The binder covers a largely helical patch on an anti-sigma factor antagonist from Actinomycetota, where greasy side chains lie among glycines and small polar residues, bordered by loops and a few charges. The binder is a 64-residue miniprotein that meets this surface with its second and third helices.

Target sequence: MELSLQTRTVADNTVLEVGGEIDVYTAPRLRERLLELIAEGERRLLVDLAGVEFLDSTGLGVLVGVQRLLGAQGGHLGLVCRQERILKVFRITGLDRFFDMHFSVEEAAAAISDDDMASPDGEEPGSRAGPTAEDAPEAPGS

Starting binder: PSPMERIIERLLERLKKYDPVFADTQRNLYDYAKASGAGKRAPIYNAIRGDVERILARLEAAAQ

Computed backbone of the complex, before any changes:
């Protein structure tokens, strides 16, 4: 009711279906579940946000941390979202360009498989994902 | 650090005293924004500041 979390497998991706509100009270459960999946060895994760009714910066912070951790292990995180309210949160923060975002689980699973095959040997997609997207020292104002 | 960055860093230290897990999740977002170009930082900084101030107000009131 408050936060629902269910997993399933689609084309070698582990899909975490998320429903409800992601905020200060529920984000720890989301974080724990994603970290558990990574600890169990899952390397291709899709977070399906189709049932999410609210998302704030605590949820964004969880997802950024998970993407960084997966990337460090050679894995991949994709997000699935159709709701304009939730997409706006990603767009306002510019994180829609940081995350691999898709409108359906099937679309995401197909895109991740193609990206794996098309990538150079042993290289992650470095042009748009992970902490290396802004690898140049960039601290104007520091 | 910039004035906004000083505000956020102080907020995260206050948040850490009440809930270190949430402080860590906000730091993930902050570190990403700080490494990003200047045009990408401001929306993320604004979201962090607004949400953390709101969360701290609730947490500090409950602690009284």
């Amino acid at each position: 009711m408050e936060l629902s979390l269910q997993t399933r497998t689609v084309a070698d991706n582990t899909v975490l279906e998320v429903g409800g509100e992601i905020d200060v009270y529920t984000a720890p459960r989301l974080r724990e579940r994603l970290l558990e999946l990574i600890a169990e060895g899952e390397r291709r994760l899709l977070v399906d946000l189709a049932g999410v009714e609210f998302l704030d910066s605590t949820g964004l912070g969880v997802l950024v941390g998970v993407q960084r951790l997966l990337g460090a292990q050679g894995g991949h995180l994709g997000l699935v979202c159709r709701q304009e309210r939730i997409l706006k949160v990603f767009r306002i923060t510019g994180l829609d360009r940081f995350f691999d975002m898709h409108f359906s689980v099937e679309e995401a699973a197909a895109a991740i498989s193609d990206d794996d095959m098309a990538s150079p040997d042993g290289e992650e997609p470095g042009s748009r994902a992970g902490p290396t997207a802004e690898d140049a020292p960039e601290a104007p104002g520091s | 650090p910039s004035p906004m960055e000083r505000i956020i860093e102080r907020l995260l230290e206050r948040l850490k005293k009440y809930d270190p897990v949430f402080a860590d999740t906000q730091r993930n977002l902050y570190d990403y924004a700080k490494a990003s170009g200047a045009g990408k930082r401001a929306p993320i900084y604004n979201a962090i500041r607004g949400d953390v101030e709101r969360i701290l107000a609730r947490l500090e009131a409950a602690a009284q």

All structures and binding outcomes here come from computation, and none has been measured. Each variant is compared with the reference, meaning the best design so far.

## Variant 1: Q26L

Q: Binder Q26, on helix 2, rests against target S57 and hydrogen-bonds to it. Does Q26L do anything to binding at all?

A: Yes, it weakens predicted binding, so Q26 stays. The variant has no reliable pose to inspect, but leucine's side chain cannot hydrogen-bond, which may account for the loss.

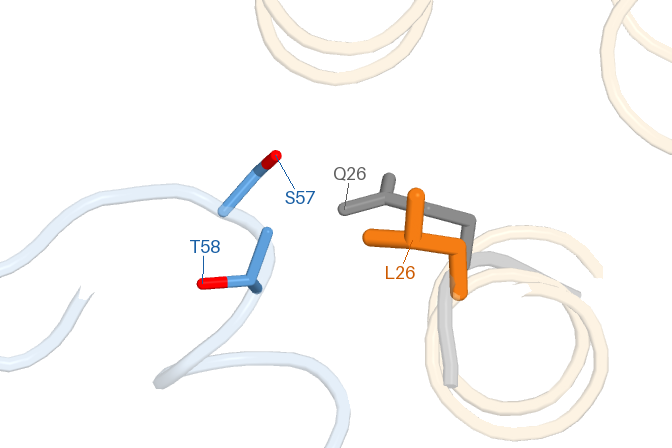
Q26L, with the old side chain in gray, the new one in orange, and target S57 and T58 in blue. These views use one predicted model apiece and draw its polar contacts as dashes; only those that persist from model to model count as bonds in the text.

## Variant 2: D51S

Q: Binder D51, on helix 3, hydrogen-bonds to the side chain and backbone of target S57, close to the like charge of target D56. Does D51S hurt or help?

A: It hurts, by prediction, and D51 is kept. No trustworthy pose emerges. Serine may be too short to keep those bonds, which plausibly outweigh the repulsion.

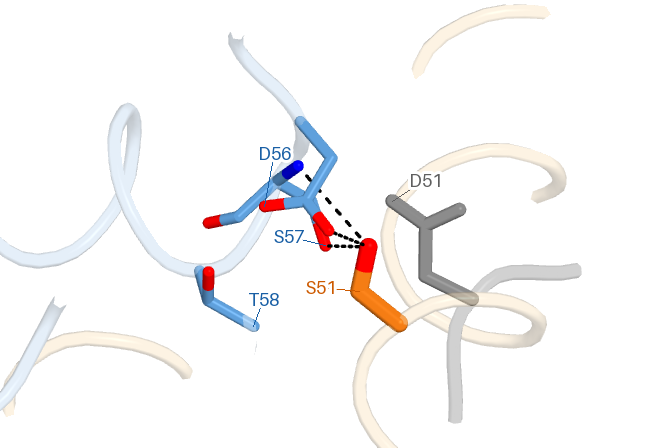
D51S beside target D56, S57 and T58.

## Variant 3: A47M

Q: Binder A47, on helix 3, only grazes target S57. After A47M, how well does the binder bind?

A: Probably better than before, the prediction says, and this becomes the reference. M47 lies against target S57 and L60, likely filling space that alanine leaves empty.

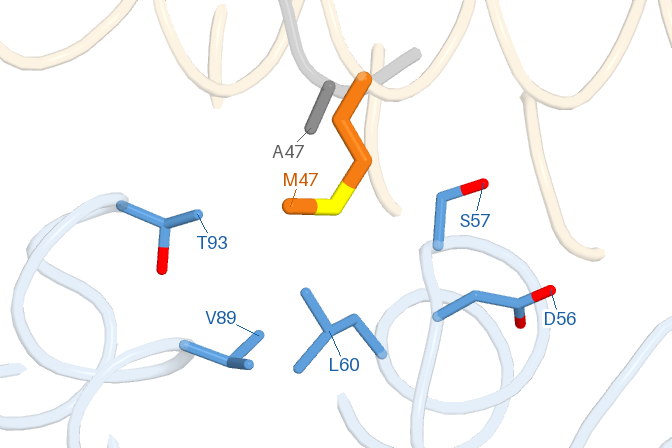
A47M with target D56, S57, L60, V89 and T93.

## Variant 4: N28F

Q: Binder N28, on helix 2, hydrogen-bonds to the backbone of target G61 and sits against target G65. Does N28F affect binding?

A: Yes, predicted binding is much weaker, and N28 stays. The variant cannot be placed with confidence. Glycines let a helix approach closely, so a bulky ring may crowd this spot while forfeiting the hydrogen bond.

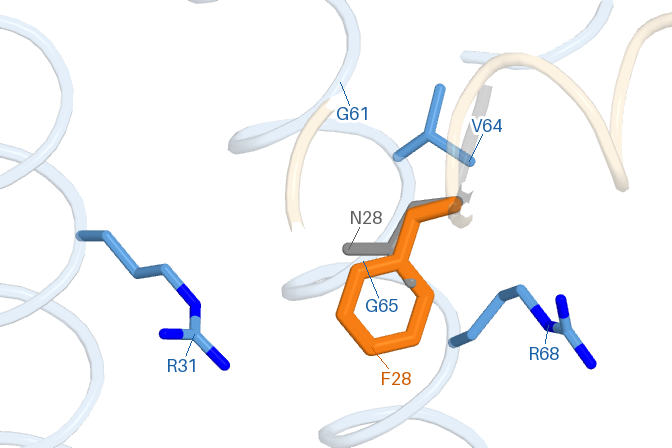
N28F near target G61, V64, G65 and R68.

## Variant 5: I48N and I55F

Q: On binder helix 3, I48 brushes target S57 and I55 leans on target V24. Do I48N and I55F together hurt or help?

A: They hurt badly in the model, and neither is kept. With two replacements and no dependable pose, the loss cannot be pinned on either.

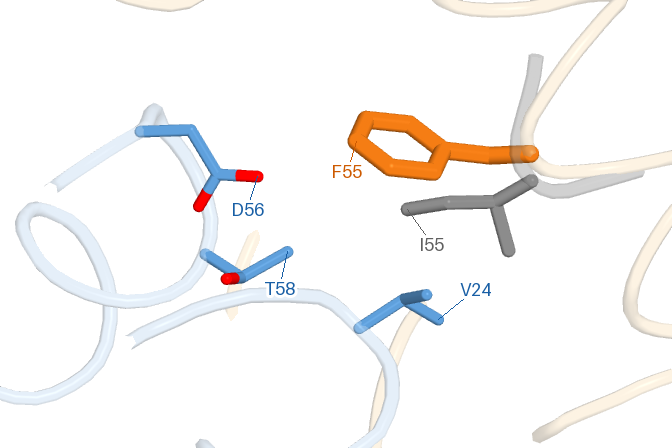
I55F laid onto the earlier design's pose, with target V24, D56 and T58.

## Variant 6: P43V

Q: Binder P43, on helix 3, contacts target I92. How well does the binder bind after P43V?

A: It is expected to bind better, and V43 joins the reference. Valine touches the same I92, so the contacts leave the gain unexplained. It might fit that greasy neighbor more snugly or steady the helix.

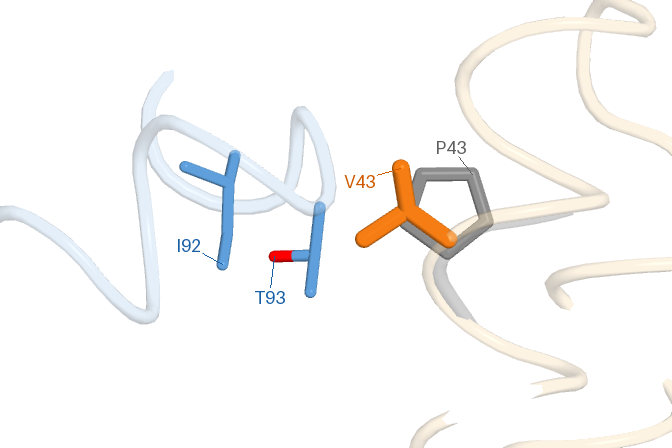
P43V next to target I92 and T93.

## Variant 7: N28W and K40E

Q: Binder N28 sits against target G65, while binder K40, on helix 3, lies along target T93 and G94. Do N28W and K40E change binding at all?

A: Yes, they greatly weaken modelled binding, and both are dropped. Those contacts persist, E40 gains a salt bridge to target R97, and binder Q26 bonds to the backbone of target S57. These additions do not explain a loss. Bulk at position 28 is a suspect, given N28F, but is not isolated here.

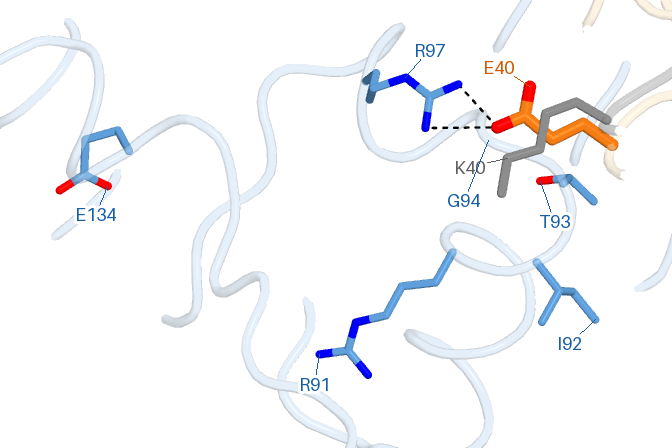
K40E among target R91, T93, G94 and R97.

## Variant 8: Y32F

Q: Binder Y32, on helix 2, nestles against target L95 and F98. Does Y32F hurt or help?

A: It helps predicted binding and is carried forward. F32 meets the same two hydrophobic residues, so the ring appears sufficient for that contact. Why losing the hydroxyl helps is not evident.

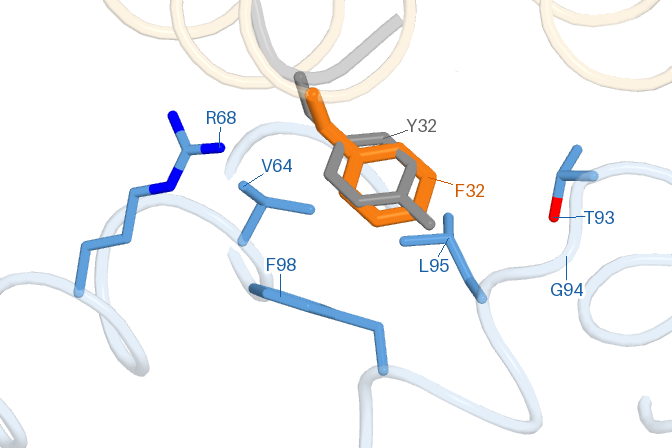
Y32F with target V64, R68, L95 and F98.

## Variant 9: M47Q

Q: Binder M47 lies against target S57 and L60. After M47Q, how well does the binder bind?

A: Far less well, according to the model, so M47 remains. Q47 only skims target S57, L60 and T93. Glutamine is nearly as long as methionine, which suggests that this spot needs hydrophobic character as well as reach.

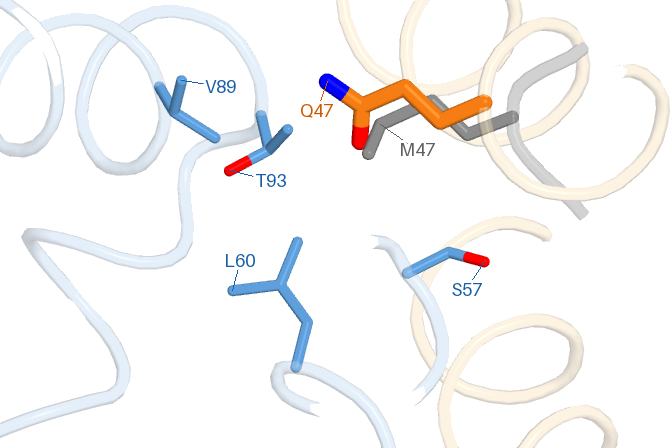
M47Q facing target S57, L60, V89 and T93.

## Variant 10: N28M and I44V

Q: Binder N28 touches target V64 and G65, and binder I44, on helix 3, touches target T93. Do N28M and I44V make any difference?

A: Yes, computed binding falls sharply, and the reference stands. M28 contacts target V64 and R68, while V44 keeps T93. Binder T25 loses target V62, although binder Q26 gains a bond to the target S57 backbone and binder F32 reaches target G94. Helix 2 may be sitting differently, but either replacement could be responsible.

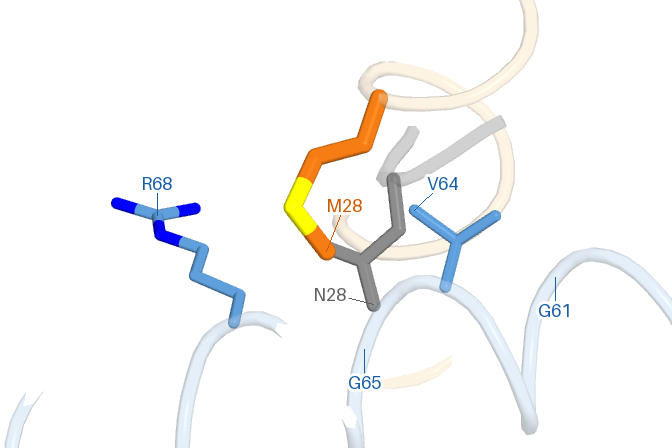
N28M beside target G61, V64, G65 and R68.

## Variant 11: I55Y

Q: Binder I55 leans on V24 in a target loop. Does I55Y hurt or help?

A: It helps, by prediction, and Y55 enters the reference. Tyrosine keeps the V24 contact, and binder T25 now meets target T58. A longer side chain with a polar tip may suit this edge of the interface.

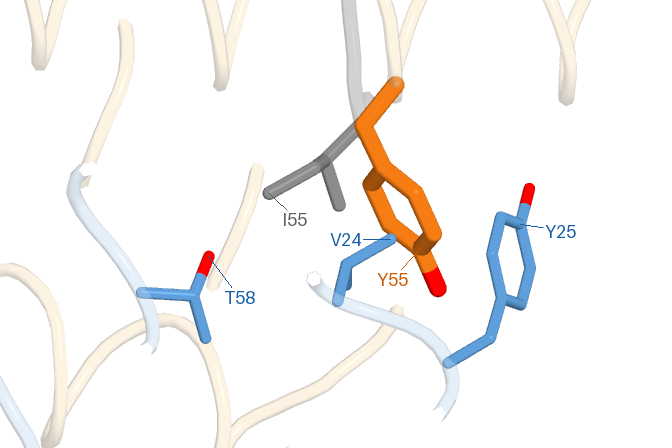
I55Y with target V24, Y25 and T58.

## Variant 12: N28Y

Q: Binder N28 hydrogen-bonds to the target G61 backbone and fits against target G61, V64 and G65. How does binding fare after N28Y?

A: It is predicted to be much weaker, so N28 stays. Y28 touches target G65 and R68 without the backbone bond, and binder T25 and Q26 lose their contact and hydrogen bond, respectively, with target T58. As with phenylalanine, the ring probably wedges the helices apart.

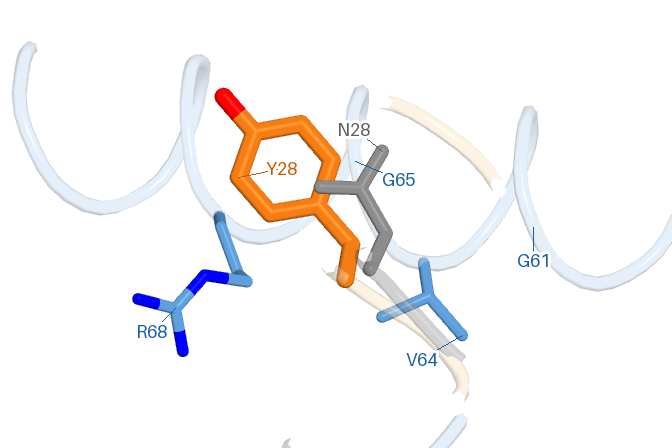
N28Y against target G61, V64, G65 and R68.

## Variant 13: L29E

Q: Binder L29, on helix 2, presses on target S57 and L60. Does L29E do anything to binding?

A: Yes, it severely weakens predicted binding and is discarded. No convincing bound arrangement is found. Burying a charge beside target L60 is likely costly, because glutamate must shed its surrounding water.

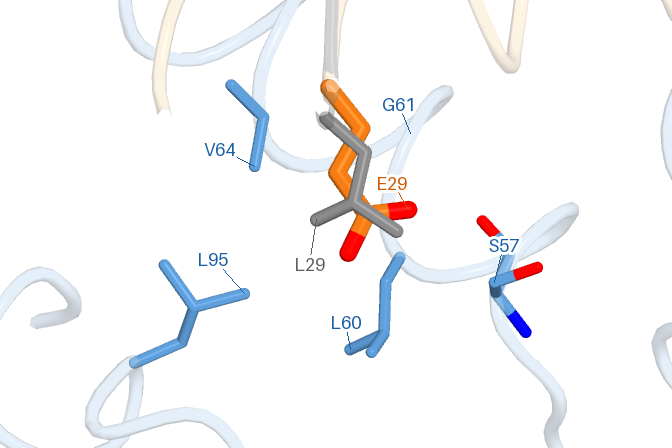
L29E near target S57, L60, G61, V64 and L95.

## Variant 14: D24E

Q: Binder D24, on helix 2, has no consistent target contact in the reference. Does D24E hurt or help?

A: Neither, in the model, and D24 stays. E24 forms a salt bridge with target R31, and binder Q26 settles against target S57. Exposed salt bridges compete with water, perhaps explaining why this one adds little.

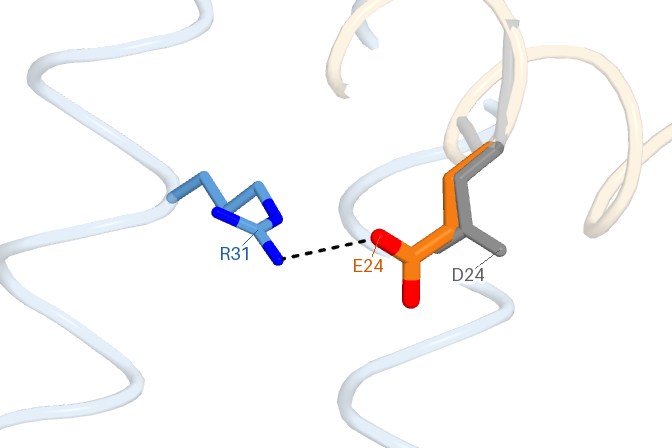
D24E and target R31.

## Variant 15: D31Q

Q: Binder D31, on helix 2, makes glancing contact with target R68. After D31Q, how well does the binder bind?

A: Probably about as well as before, by prediction, and the reference is unchanged. Q31 finds no lasting partner, suggesting that the position is peripheral.

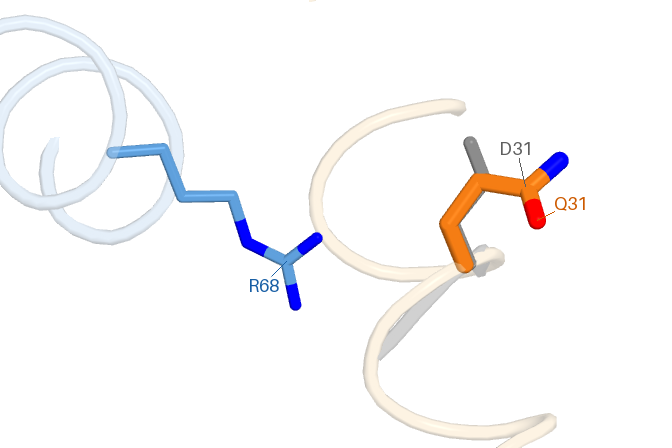
D31Q and target R68.

## Variant 16: Y55R

Q: Binder Y55 rests on target V24. Does Y55R change binding at all?

A: Not really: it is modelled as neutral, and Y55 stays. R55 still touches V24, its long stem perhaps standing in for the ring. Elsewhere, binder V21 trades target R31 for P28 and binder D24 pairs with that arginine, while binder Q26 loses its bond to target T58 and binder M47 leaves target L60.

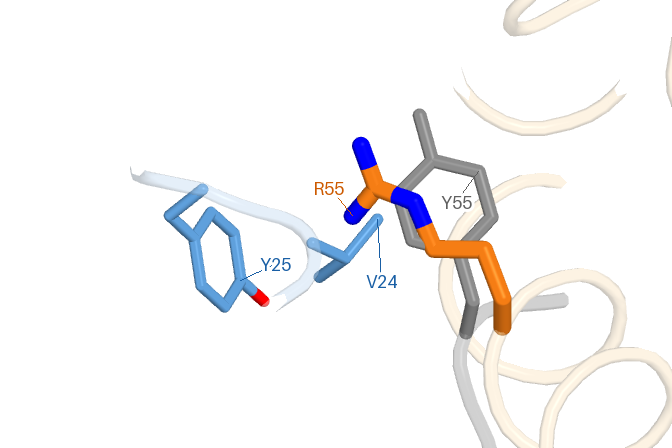
Y55R beside target V24 and Y25.

## Variant 17: L29M

Q: Binder L29 sits against target S57 and L60. Does L29M hurt or help?

A: It hurts predicted binding greatly, and L29 is retained. M29 contacts target L60, G61 and L95 but not S57. Binder N28 gains a hydrogen bond to target R68, and binder K40 loses one to the target R91 backbone. Since both glutamate and methionine fare poorly, leucine's branched shape seems to matter along with its greasiness.

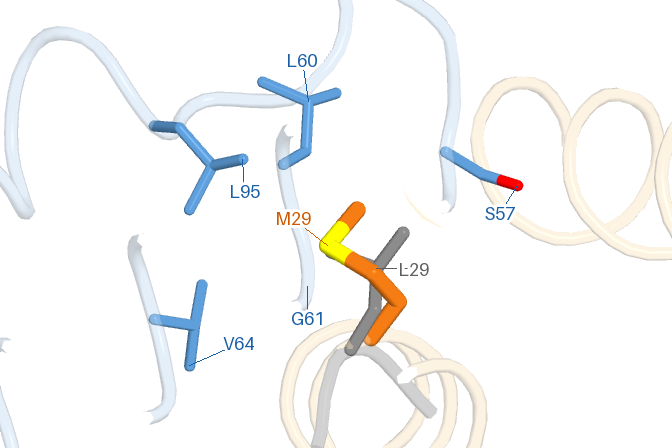
L29M among target S57, L60, G61, V64 and L95.

## Variant 18: F22T and K40P

Q: Binder F22, on helix 2, covers target V24 and T58. Binder K40 touches target T93 and G94 and hydrogen-bonds to the target R91 backbone. After F22T and K40P, how well does the binder bind?

A: Better than before, the model predicts, and both enter the reference. T22 only grazes V24 and T58, and P40 keeps just T93. Meanwhile binder Q26 gains contact with target S57, and binder Y55 with target Y25. A smaller residue 22 might let its neighbors settle, or proline might suit the early part of helix 3, but neither can be credited alone.

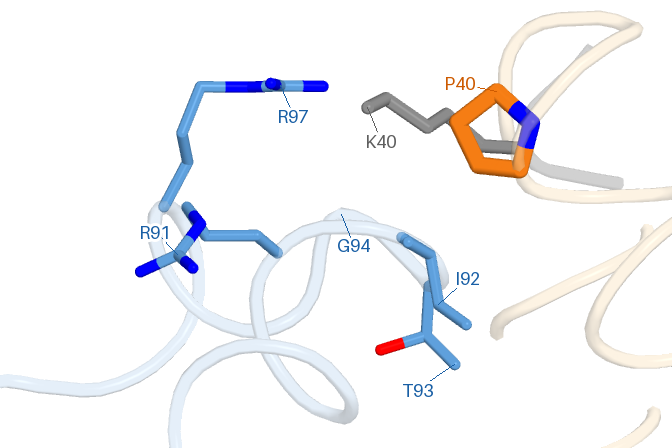
K40P with target R91, I92, T93, G94 and R97.

## Variant 19: F32Y

Q: Binder F32 lies against target L95 and F98. Does restoring the hydroxyl with F32Y do anything?

A: Not really: predicted binding is about the same, and F32 stays. Y32 touches the same pair. Phenylalanine's earlier advantage may therefore depend on the surrounding sequence.

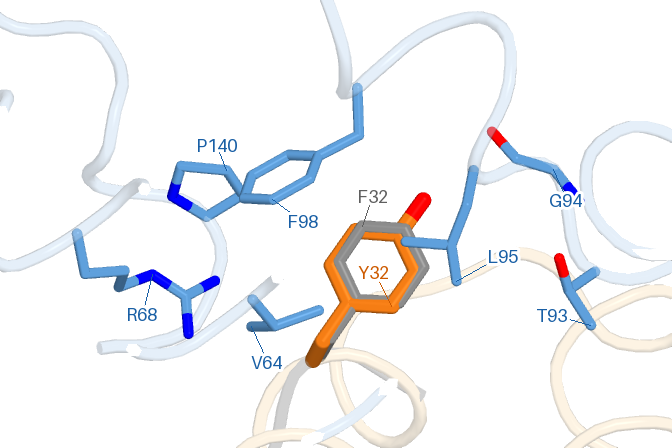
F32Y near target V64, R68, L95 and F98.

## The best design and what the target favors

Variant 18 is the best overall. It carries F22T, Y32F, K40P, P43V, A47M and I55Y, and is predicted to bind far better than the start, with a confidently modelled interface.

Final binder: PSPMERIIERLLERLKKYDPVTADTQRNLYDFAKASGAGPRAVIYNMIRGDVERYLARLEAAAQ

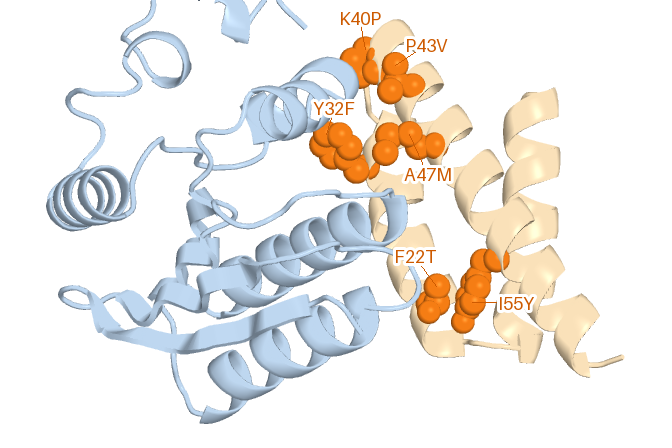
The final complex, with the target in pale blue, the binder in pale orange and side chains that differ from the start as orange spheres.

The predictions favor a polar anchor, with binder Q26 and D51 hydrogen-bonding to target S57, and a compact binder N28 against target G61 and G65. Beside these, they favor well-fitted hydrophobic side chains: leucine at binder position 29 and methionine at 47 against target L60, an aromatic ring at 32 against target L95 and F98, and valine at 43 against target I92. At binder position 55, tyrosine and arginine serve about equally over target V24. Binder T22 and P40 are supported only as a pair.

The predictions argue against bulk at binder position 28, a charge or methionine at 29, alanine or glutamine at 47, and giving up the hydrogen bonds to target S57. Adjusting the charged rim at binder positions 24 and 31 is expected to bring little.